A nanobody against a Chromobacteriaceae oxidoreductase

A tryptophan in a loop near the C terminus was the most distinctive residue of this site on the target, an oxidoreductase from Chromobacteriaceae. It shared the surface with other aromatic rings, two helical prolines and a couple of acidic side chains.

The target sequence was: MAMRKALCWLIGLCLSVPALAGGDPVVLTVSGKIGRFTDAKRGVYQFRDSDLGKLKQVSFTTSTSWTPSVRFSGPLVRDILAKVEAKGTMVRVLAINYYRYDISVDELGKQSVVLARRIDNKPFDVAHYGPLWLMYPLQTMPDADKGPPLDAKLVWQVEAMEVM

The starting nanobody was: QVQLVESGGGLVQAGGSLRLSCTASGYTISTSRLAWYRQAPGKERELVAAIGIGGSTRYADSVKGRFTISRDNTKNTVSLQMDSLKPEDTAVYYCNAFRVVSGSGTQEMFWGQGTQVTVSS

Predicted starting complex, target first:
Amino acid sequence: MAMRKALCWLIGLCLSVPALAGGDPVVLTVSGKIGRFTDAKRGVYQFRDSDLGKLKQVSFTTSTSWTPSVRFSGPLVRDILAKVEAKGTMVRVLAINYYRYDISVDELGKQSVVLARRIDNKPFDVAHYGPLWLMYPLQTMPDADKGPPLDAKLVWQVEAMEVM
Amino acid sequence: QVQLVESGGGLVQAGGSLRLSCTASGYTISTSRLAWYRQAPGKERELVAAIGIGGSTRYADSVKGRFTISRDNTKNTVSLQMDSLKPEDTAVYYCNAFRVVSGSGTQEMFWGQGTQVTVSS
């Protein structure tokens, strides 16, 4: 009640409310064996797109089984795990469509795995594998390491990670 | 080869109901994760509802309590019951299927062509 009246009153001043509320959604929720929380009652750390943008951005250009050669950009997963003080050895990567893949913290770090949030410097939506796509630097990997088993790890439409 | 065909869209007055249906051909949905997305003019496509292989469901906050996703593996269909419709539900609704290719683990995703839902005030 008071919030709706305040929003209606502030919508008379609406330049401040829509710009603050609509432009910066939560895009990634991290849970499990972590030491830092944005919501301690739920046991989670929530990243908005802007929060991911504050981490060091890593870029590389590669083709995938689903795209031609494009430039992927985003933070390293190891930097995300460091931000939340991850204390486990495995990460379950969860997609919007319930697809999931478990990858060790060691592999995510050693392979310099990125959580891509930009393709060719632009955000991408769910119709185009977005908003977050787990991506290995495929252009630097031997052909013998690429193929269907690796493709299974390139989880698109990522919404959550659970540290285990 | 794989096709998803939506039906059941149309024009309805606010407060009304529609039931969308999506039938798969060229493959069997029993091993697929299924979803409905929607896209209003000038907006990005957004998840409306999803249903897992085991029947677990998820809904967008804006439709929770009003929409129900269901699957019928024997009819090779996924459905979306939409009740208490509002003008802001006006969009093209897309059926989506996701599978992991047996043996390889490769992800595949399929989209239907969409069905228009228009909710008049």

Each effect reported here rested on a computed assessment of a predicted structure; nothing was measured. Numbering ran sequentially along each chain, without an antibody scheme. A script made each swap on the best design so far, which I call the parent sequence.

In trial 1, G105L in the binder's CDR3 was checked in silico and looked like a downgrade. It put a branched hydrocarbon where there had been no side chain. Neither the start nor the variant settled convincingly on the target, so no contacts could explain the result, and glycine stayed.

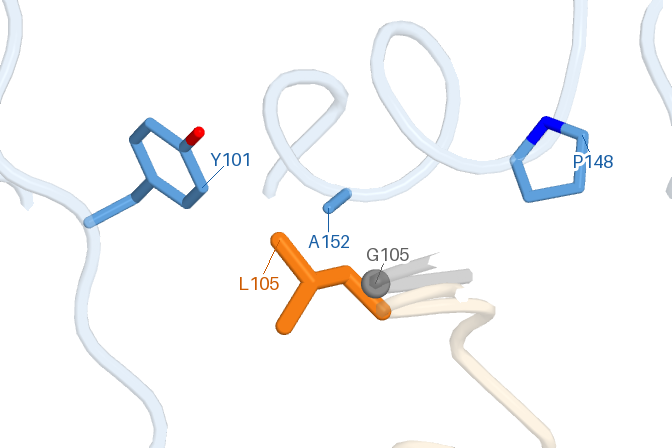
Binder swap G105L near target Y101, P148 and A152, with the old residue in gray, the new one in orange and the target's residues in blue. In every panel, a dashed line is a polar contact in that particular model; only those that persist from model to model count as bonds in the text.

A quick pass on T31S in CDR1 suggested better predicted binding, and this became the parent sequence. With one methyl group fewer, the nanobody took up a defined position. S31 itself made no consistent contact with the target, so the benefit was presumably indirect, perhaps through loop shape.

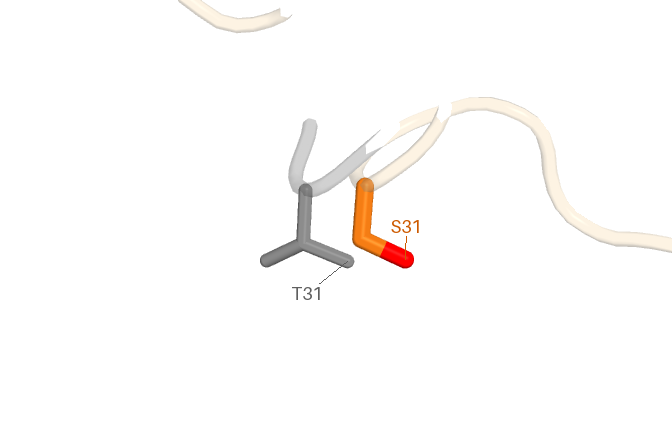
Binder swap T31S, with no target residue close enough to draw.

The predicted effect of V101Y on binding, judged against this parent sequence, was a reduction. The CDR3 valine had no regular partner on the target, and with the larger tyrosine the whole placement became uncertain. The contacts offered no reason, and valine stayed.

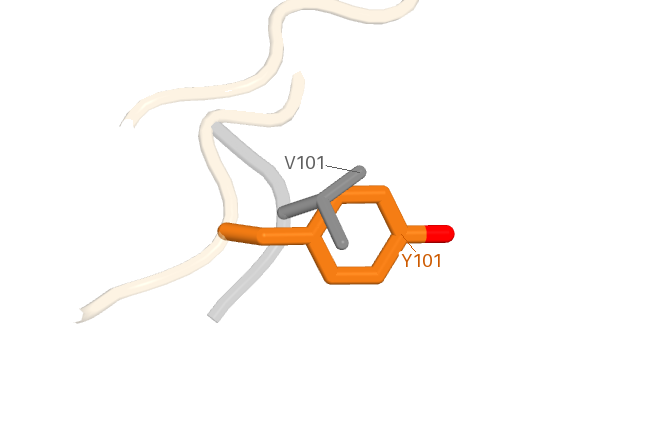
Binder swap V101Y, with no target residue close enough to draw.

Computationally, the binder carrying R33I and E108D bound less favorably than the parent sequence. R33 in CDR1 had lain against target Y98 and Y99, while E108 in CDR3 had only grazed target W156. The variant had no reliable placement, and this trial could not separate the two swaps.

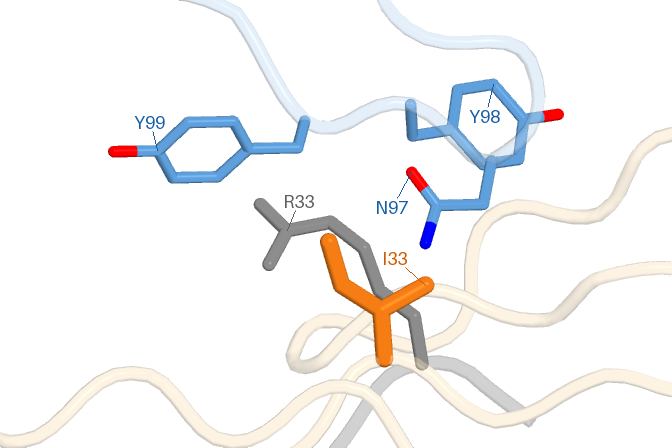
Binder swap R33I beside target N97, Y98 and Y99.

The model suggested that R33K with F98V hindered recognition of the target. Binder F98, in CDR3, had rested on target N97, Y99 and W156, sharing Y99 with binder R33. The pair removed two flat groups, a guanidinium and a phenyl ring, that suit aromatic neighbors. Either loss could have been why no clear complex emerged.

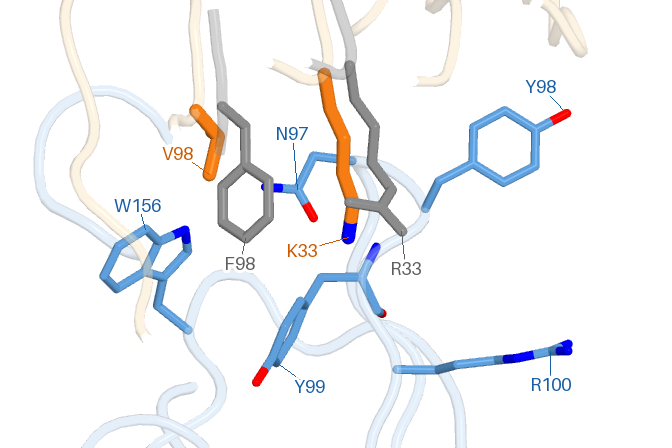
Binder swaps R33K and F98V among target N97, Y98, Y99, R100 and W156.

Checked alone in silico, E108D looked like a downgrade. The swap kept the charge and shortened the side chain by one methylene, yet the binder lost its defined position. The glutamate's faint contact with target W156 hardly accounted for that.

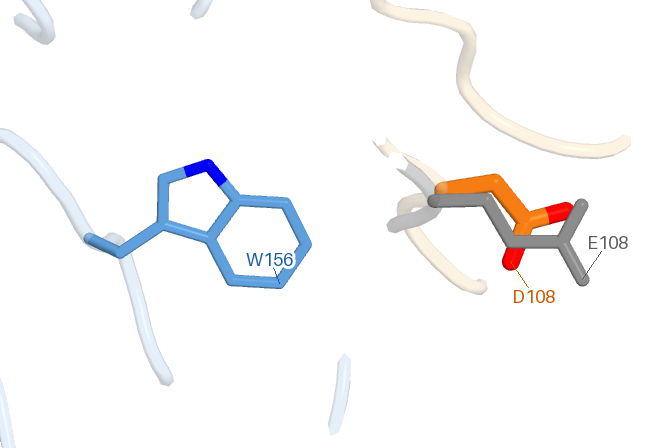
Binder swap E108D beside target W156.

A quick pass on R58L in CDR2 pointed to much poorer predicted binding. R58 had formed a salt bridge with target E159 and a hydrogen bond to the backbone of target I96. It had also leaned on target Y98 and hydrogen-bonded to it through its own backbone. Leucine could supply neither the charge nor the side-chain hydrogen bond, a likely reason the variant found no settled position.

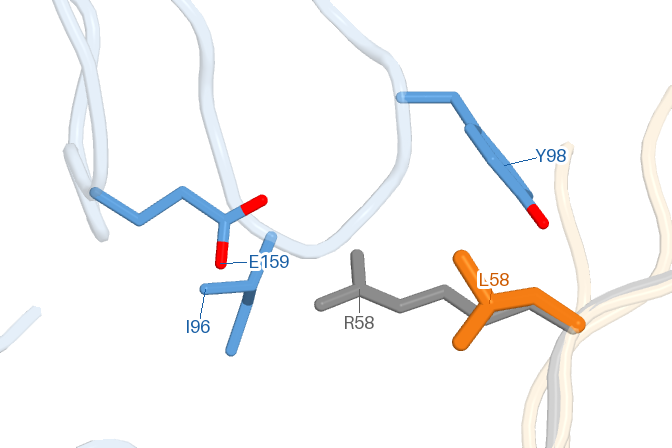
Binder swap R58L, laid onto the parent sequence's pose, with target I96, Y98 and E159.

The computed effect of R58K with V101Y on binding was a reduction, and the placement was again uncertain. Lysine kept a positive charge for target E159, though with a shorter reach. Since V101Y had already done worse alone, the lysine could not be singled out.

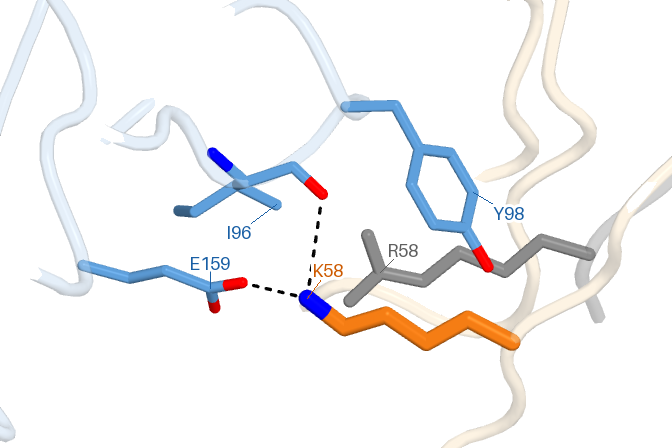
Binder swap R58K with target I96, Y98 and E159.

Computationally, the binder carrying R58G and G105A bound far less favorably than the parent sequence. One swap removed the side chain that reached target I96, Y98 and E159. The other added a methyl where CDR3 had skimmed target Y99, P148 and A152. I suspected the missing salt bridge, but with two changes and no dependable structure, that remained a guess.

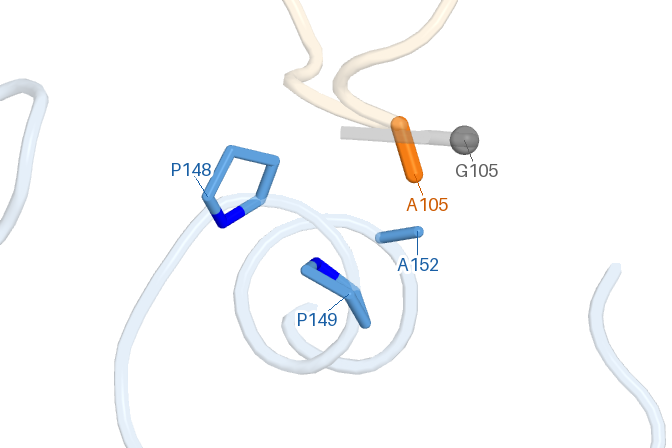
Binder swap G105A near target P148, P149 and A152.

The model suggested that G105P strongly hindered recognition. The glycine's light contacts with target Y99, P148 and A152 gave way to an unresolved complex. Proline restricts the backbone and lacks an amide hydrogen, so the loop may have needed a conformation that glycine allowed.

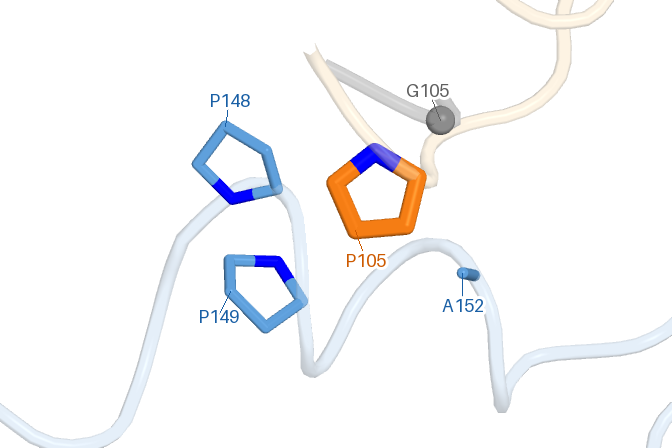
Binder swap G105P near target P148, P149 and A152.

Checked in silico, R33S with S104D looked like a downgrade, leaving T31S as the only swap carried forward to this point. Serine was probably too short to cover target Y98 and Y99 as R33 had, and aspartate put a charge where S104 in CDR3 had met the nonpolar ring of target P148. Either might have unseated the binder, which had no clear position.

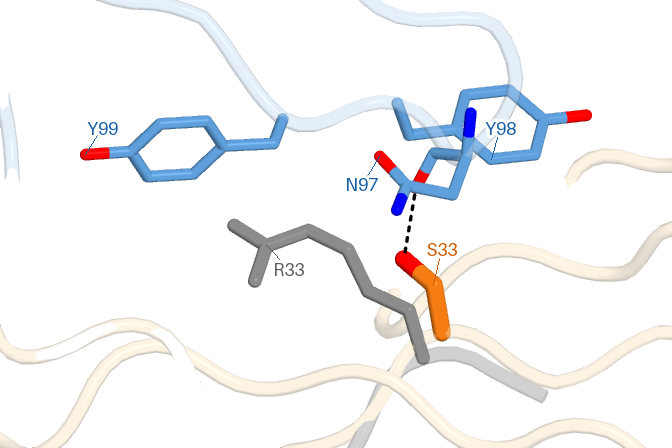
Binder swap R33S beside target N97, Y98 and Y99.

A quick pass on R33I with V101Y suggested better predicted binding, and both entered the parent sequence. I33 sat against target N97 and Y99, where arginine had met Y98 and Y99. Binder Y101 reached target P148 and P149, which valine had not, and proline rings make good partners for an aromatic face. Binder T106 also gained packing against target P148 and D151, with a hydrogen bond to the latter. In exchange, binder R45 left target V126, binder F98 left target N97, and binder R58 lost its backbone hydrogen bond to target Y98.

V101Y had done worse alone, and R33I had done worse alongside E108D. My inference was that isoleucine let the nanobody sit a little differently, in a way that made the tyrosine useful.

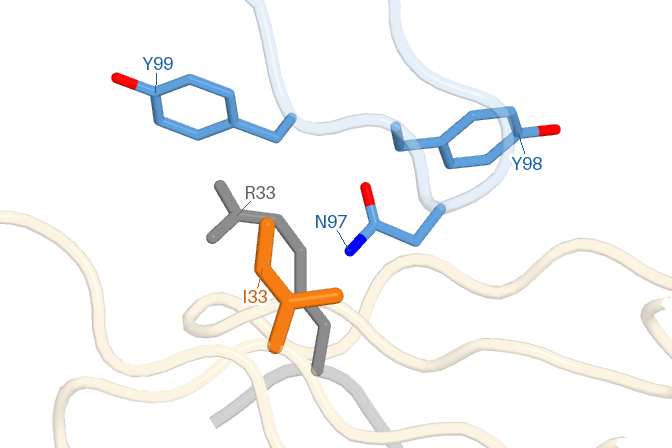
Binder swap R33I with target N97, Y98 and Y99.

The predicted effect of R58A on binding, judged against the new parent sequence, was a large reduction. Arginine had still engaged target E159, Y98 and the I96 backbone. A methyl group presumably could not stand in for it, and the complex became indeterminate.

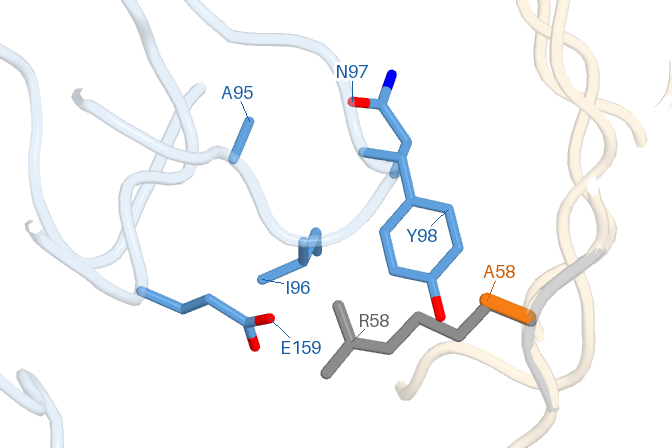
Binder swap R58A, laid onto the parent sequence's pose, with target I96, Y98, E159 and their neighbors.

Computationally, the binder carrying E108D on this background bound comparably to the parent sequence, which was kept. Both acids just brushed target W66 and W156. Binder T106 lost its contacts with target P148 and D151 at no evident cost, suggesting that they were dispensable. The same swap had been harmful earlier, so this interface was perhaps more tolerant.

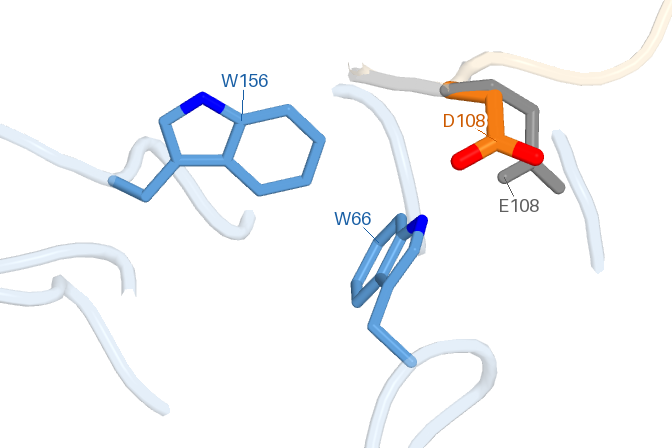
Binder swap E108D with target W66 and W156.

The model suggested that Y101W with G105P severely hindered recognition, leaving no trustworthy placement. Binder Y101 had covered target P148 and P149, with binder G105 just reaching P148. Proline alone had been very damaging in the previous parent sequence, so this trial said little about whether tryptophan could fit.

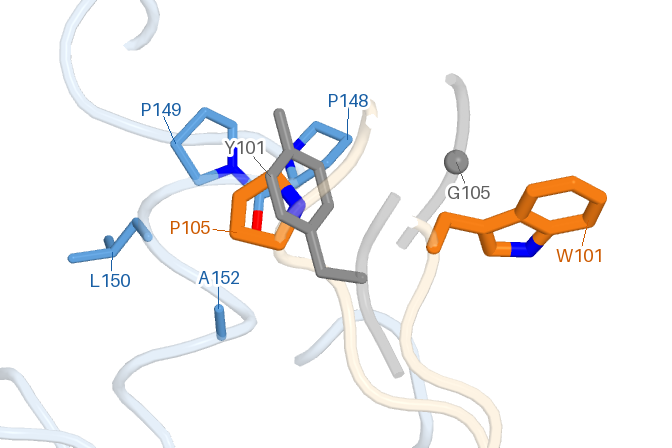
Binder swaps G105P and Y101W, laid onto the parent sequence's pose, with target P148, P149, L150 and A152.

Checked in silico, Y101R looked like a downgrade. The nanobody remained seated, but arginine found no lasting partner where tyrosine had covered the two target prolines. Binder T106 lost its hold on target P148 and D151. Binder S104 picked up target P148, and binder Q107 gained packing against target Y99 and a hydrogen bond to the target L154 backbone. These gains apparently did not make up for the missing ring.

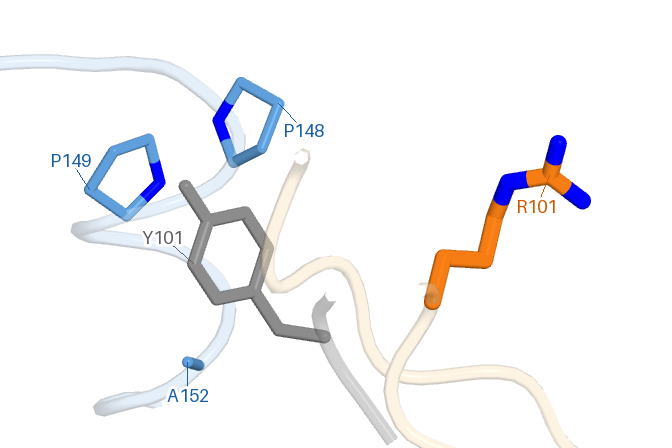
Binder swap Y101R near target P148, P149 and A152.

A quick pass on R58I with E108V pointed to much weaker predicted binding, with no well-defined complex. Both swaps traded a charge for a branched hydrocarbon. E108 had been only marginally in touch with target W66 and W156, whereas R58 had held target I96, Y98 and E159. The result resembled R58L and R58A, although the valine may have contributed.

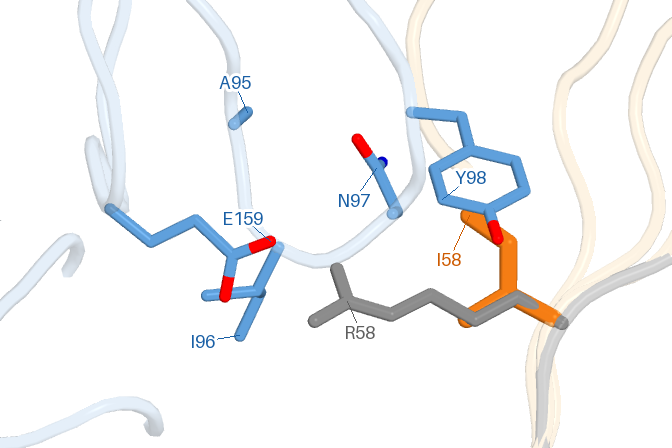
Binder swap R58I, laid onto the parent sequence's pose, with target I96, Y98, E159 and their neighbors.

Computationally, the binder carrying R58K bound far more favorably than the parent sequence and replaced it. Lysine kept the salt bridge to target E159, the hydrogen bond to the I96 backbone and the packing against Y98. Binder Q107 actually lost its packing against target W66 and W156 and its hydrogen bond to the D151 backbone, so the contacts did not explain the size of the gain. The earlier R58K and V101Y variant differed from this one only in having arginine at 33, which showed how much that pair depended on I33.

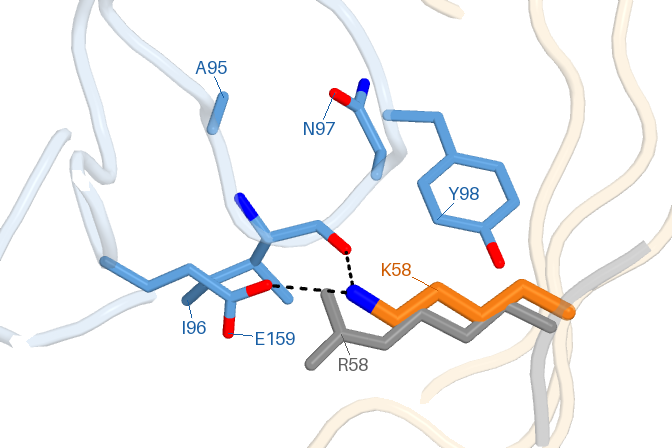
Binder swap R58K with target A95, I96, N97, Y98 and E159.

That design, carrying T31S, R33I, R58K and V101Y, was the best overall. It had a confidently modelled interface and was predicted to be far better than the start.

Its sequence was: QVQLVESGGGLVQAGGSLRLSCTASGYTISSSILAWYRQAPGKERELVAAIGIGGSTKYADSVKGRFTISRDNTKNTVSLQMDSLKPEDTAVYYCNAFRVYSGSGTQEMFWGQGTQVTVSS

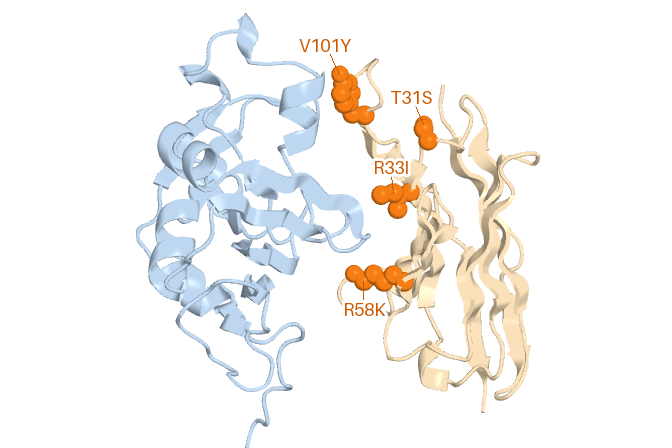
The whole final complex, with the target in pale blue, the binder in pale orange and the side chains that differ from the start as orange spheres.

Against this target, the predictions favored a long, positively charged side chain at binder position 58, able to reach target E159 and the I96 backbone while lying along Y98. Lysine was preferred once isoleucine at 33 met target N97 and Y99 and tyrosine at 101 covered target P148 and P149. Serine was favored at 31, apparently indirectly.

The rest of the modelled interface was largely hydrophobic and aromatic, though these positions were not tested singly. Binder F98, V100 and M109 together covered target Y99, Y129 and W156, and framework Y37, R45 and W111 met the target's V126 and A127 loop. Binder T106 hydrogen-bonded to target D151, and binder Q107 to target W66 and Y99.

The predictions went against every variant with an uncharged residue at binder position 58, against arginine at 101, and against every variant that replaced G105, with proline especially costly. They favored I33, K58 and Y101 as a set, so a swap that fared poorly in one parent sequence could merit another trial after the interface had changed.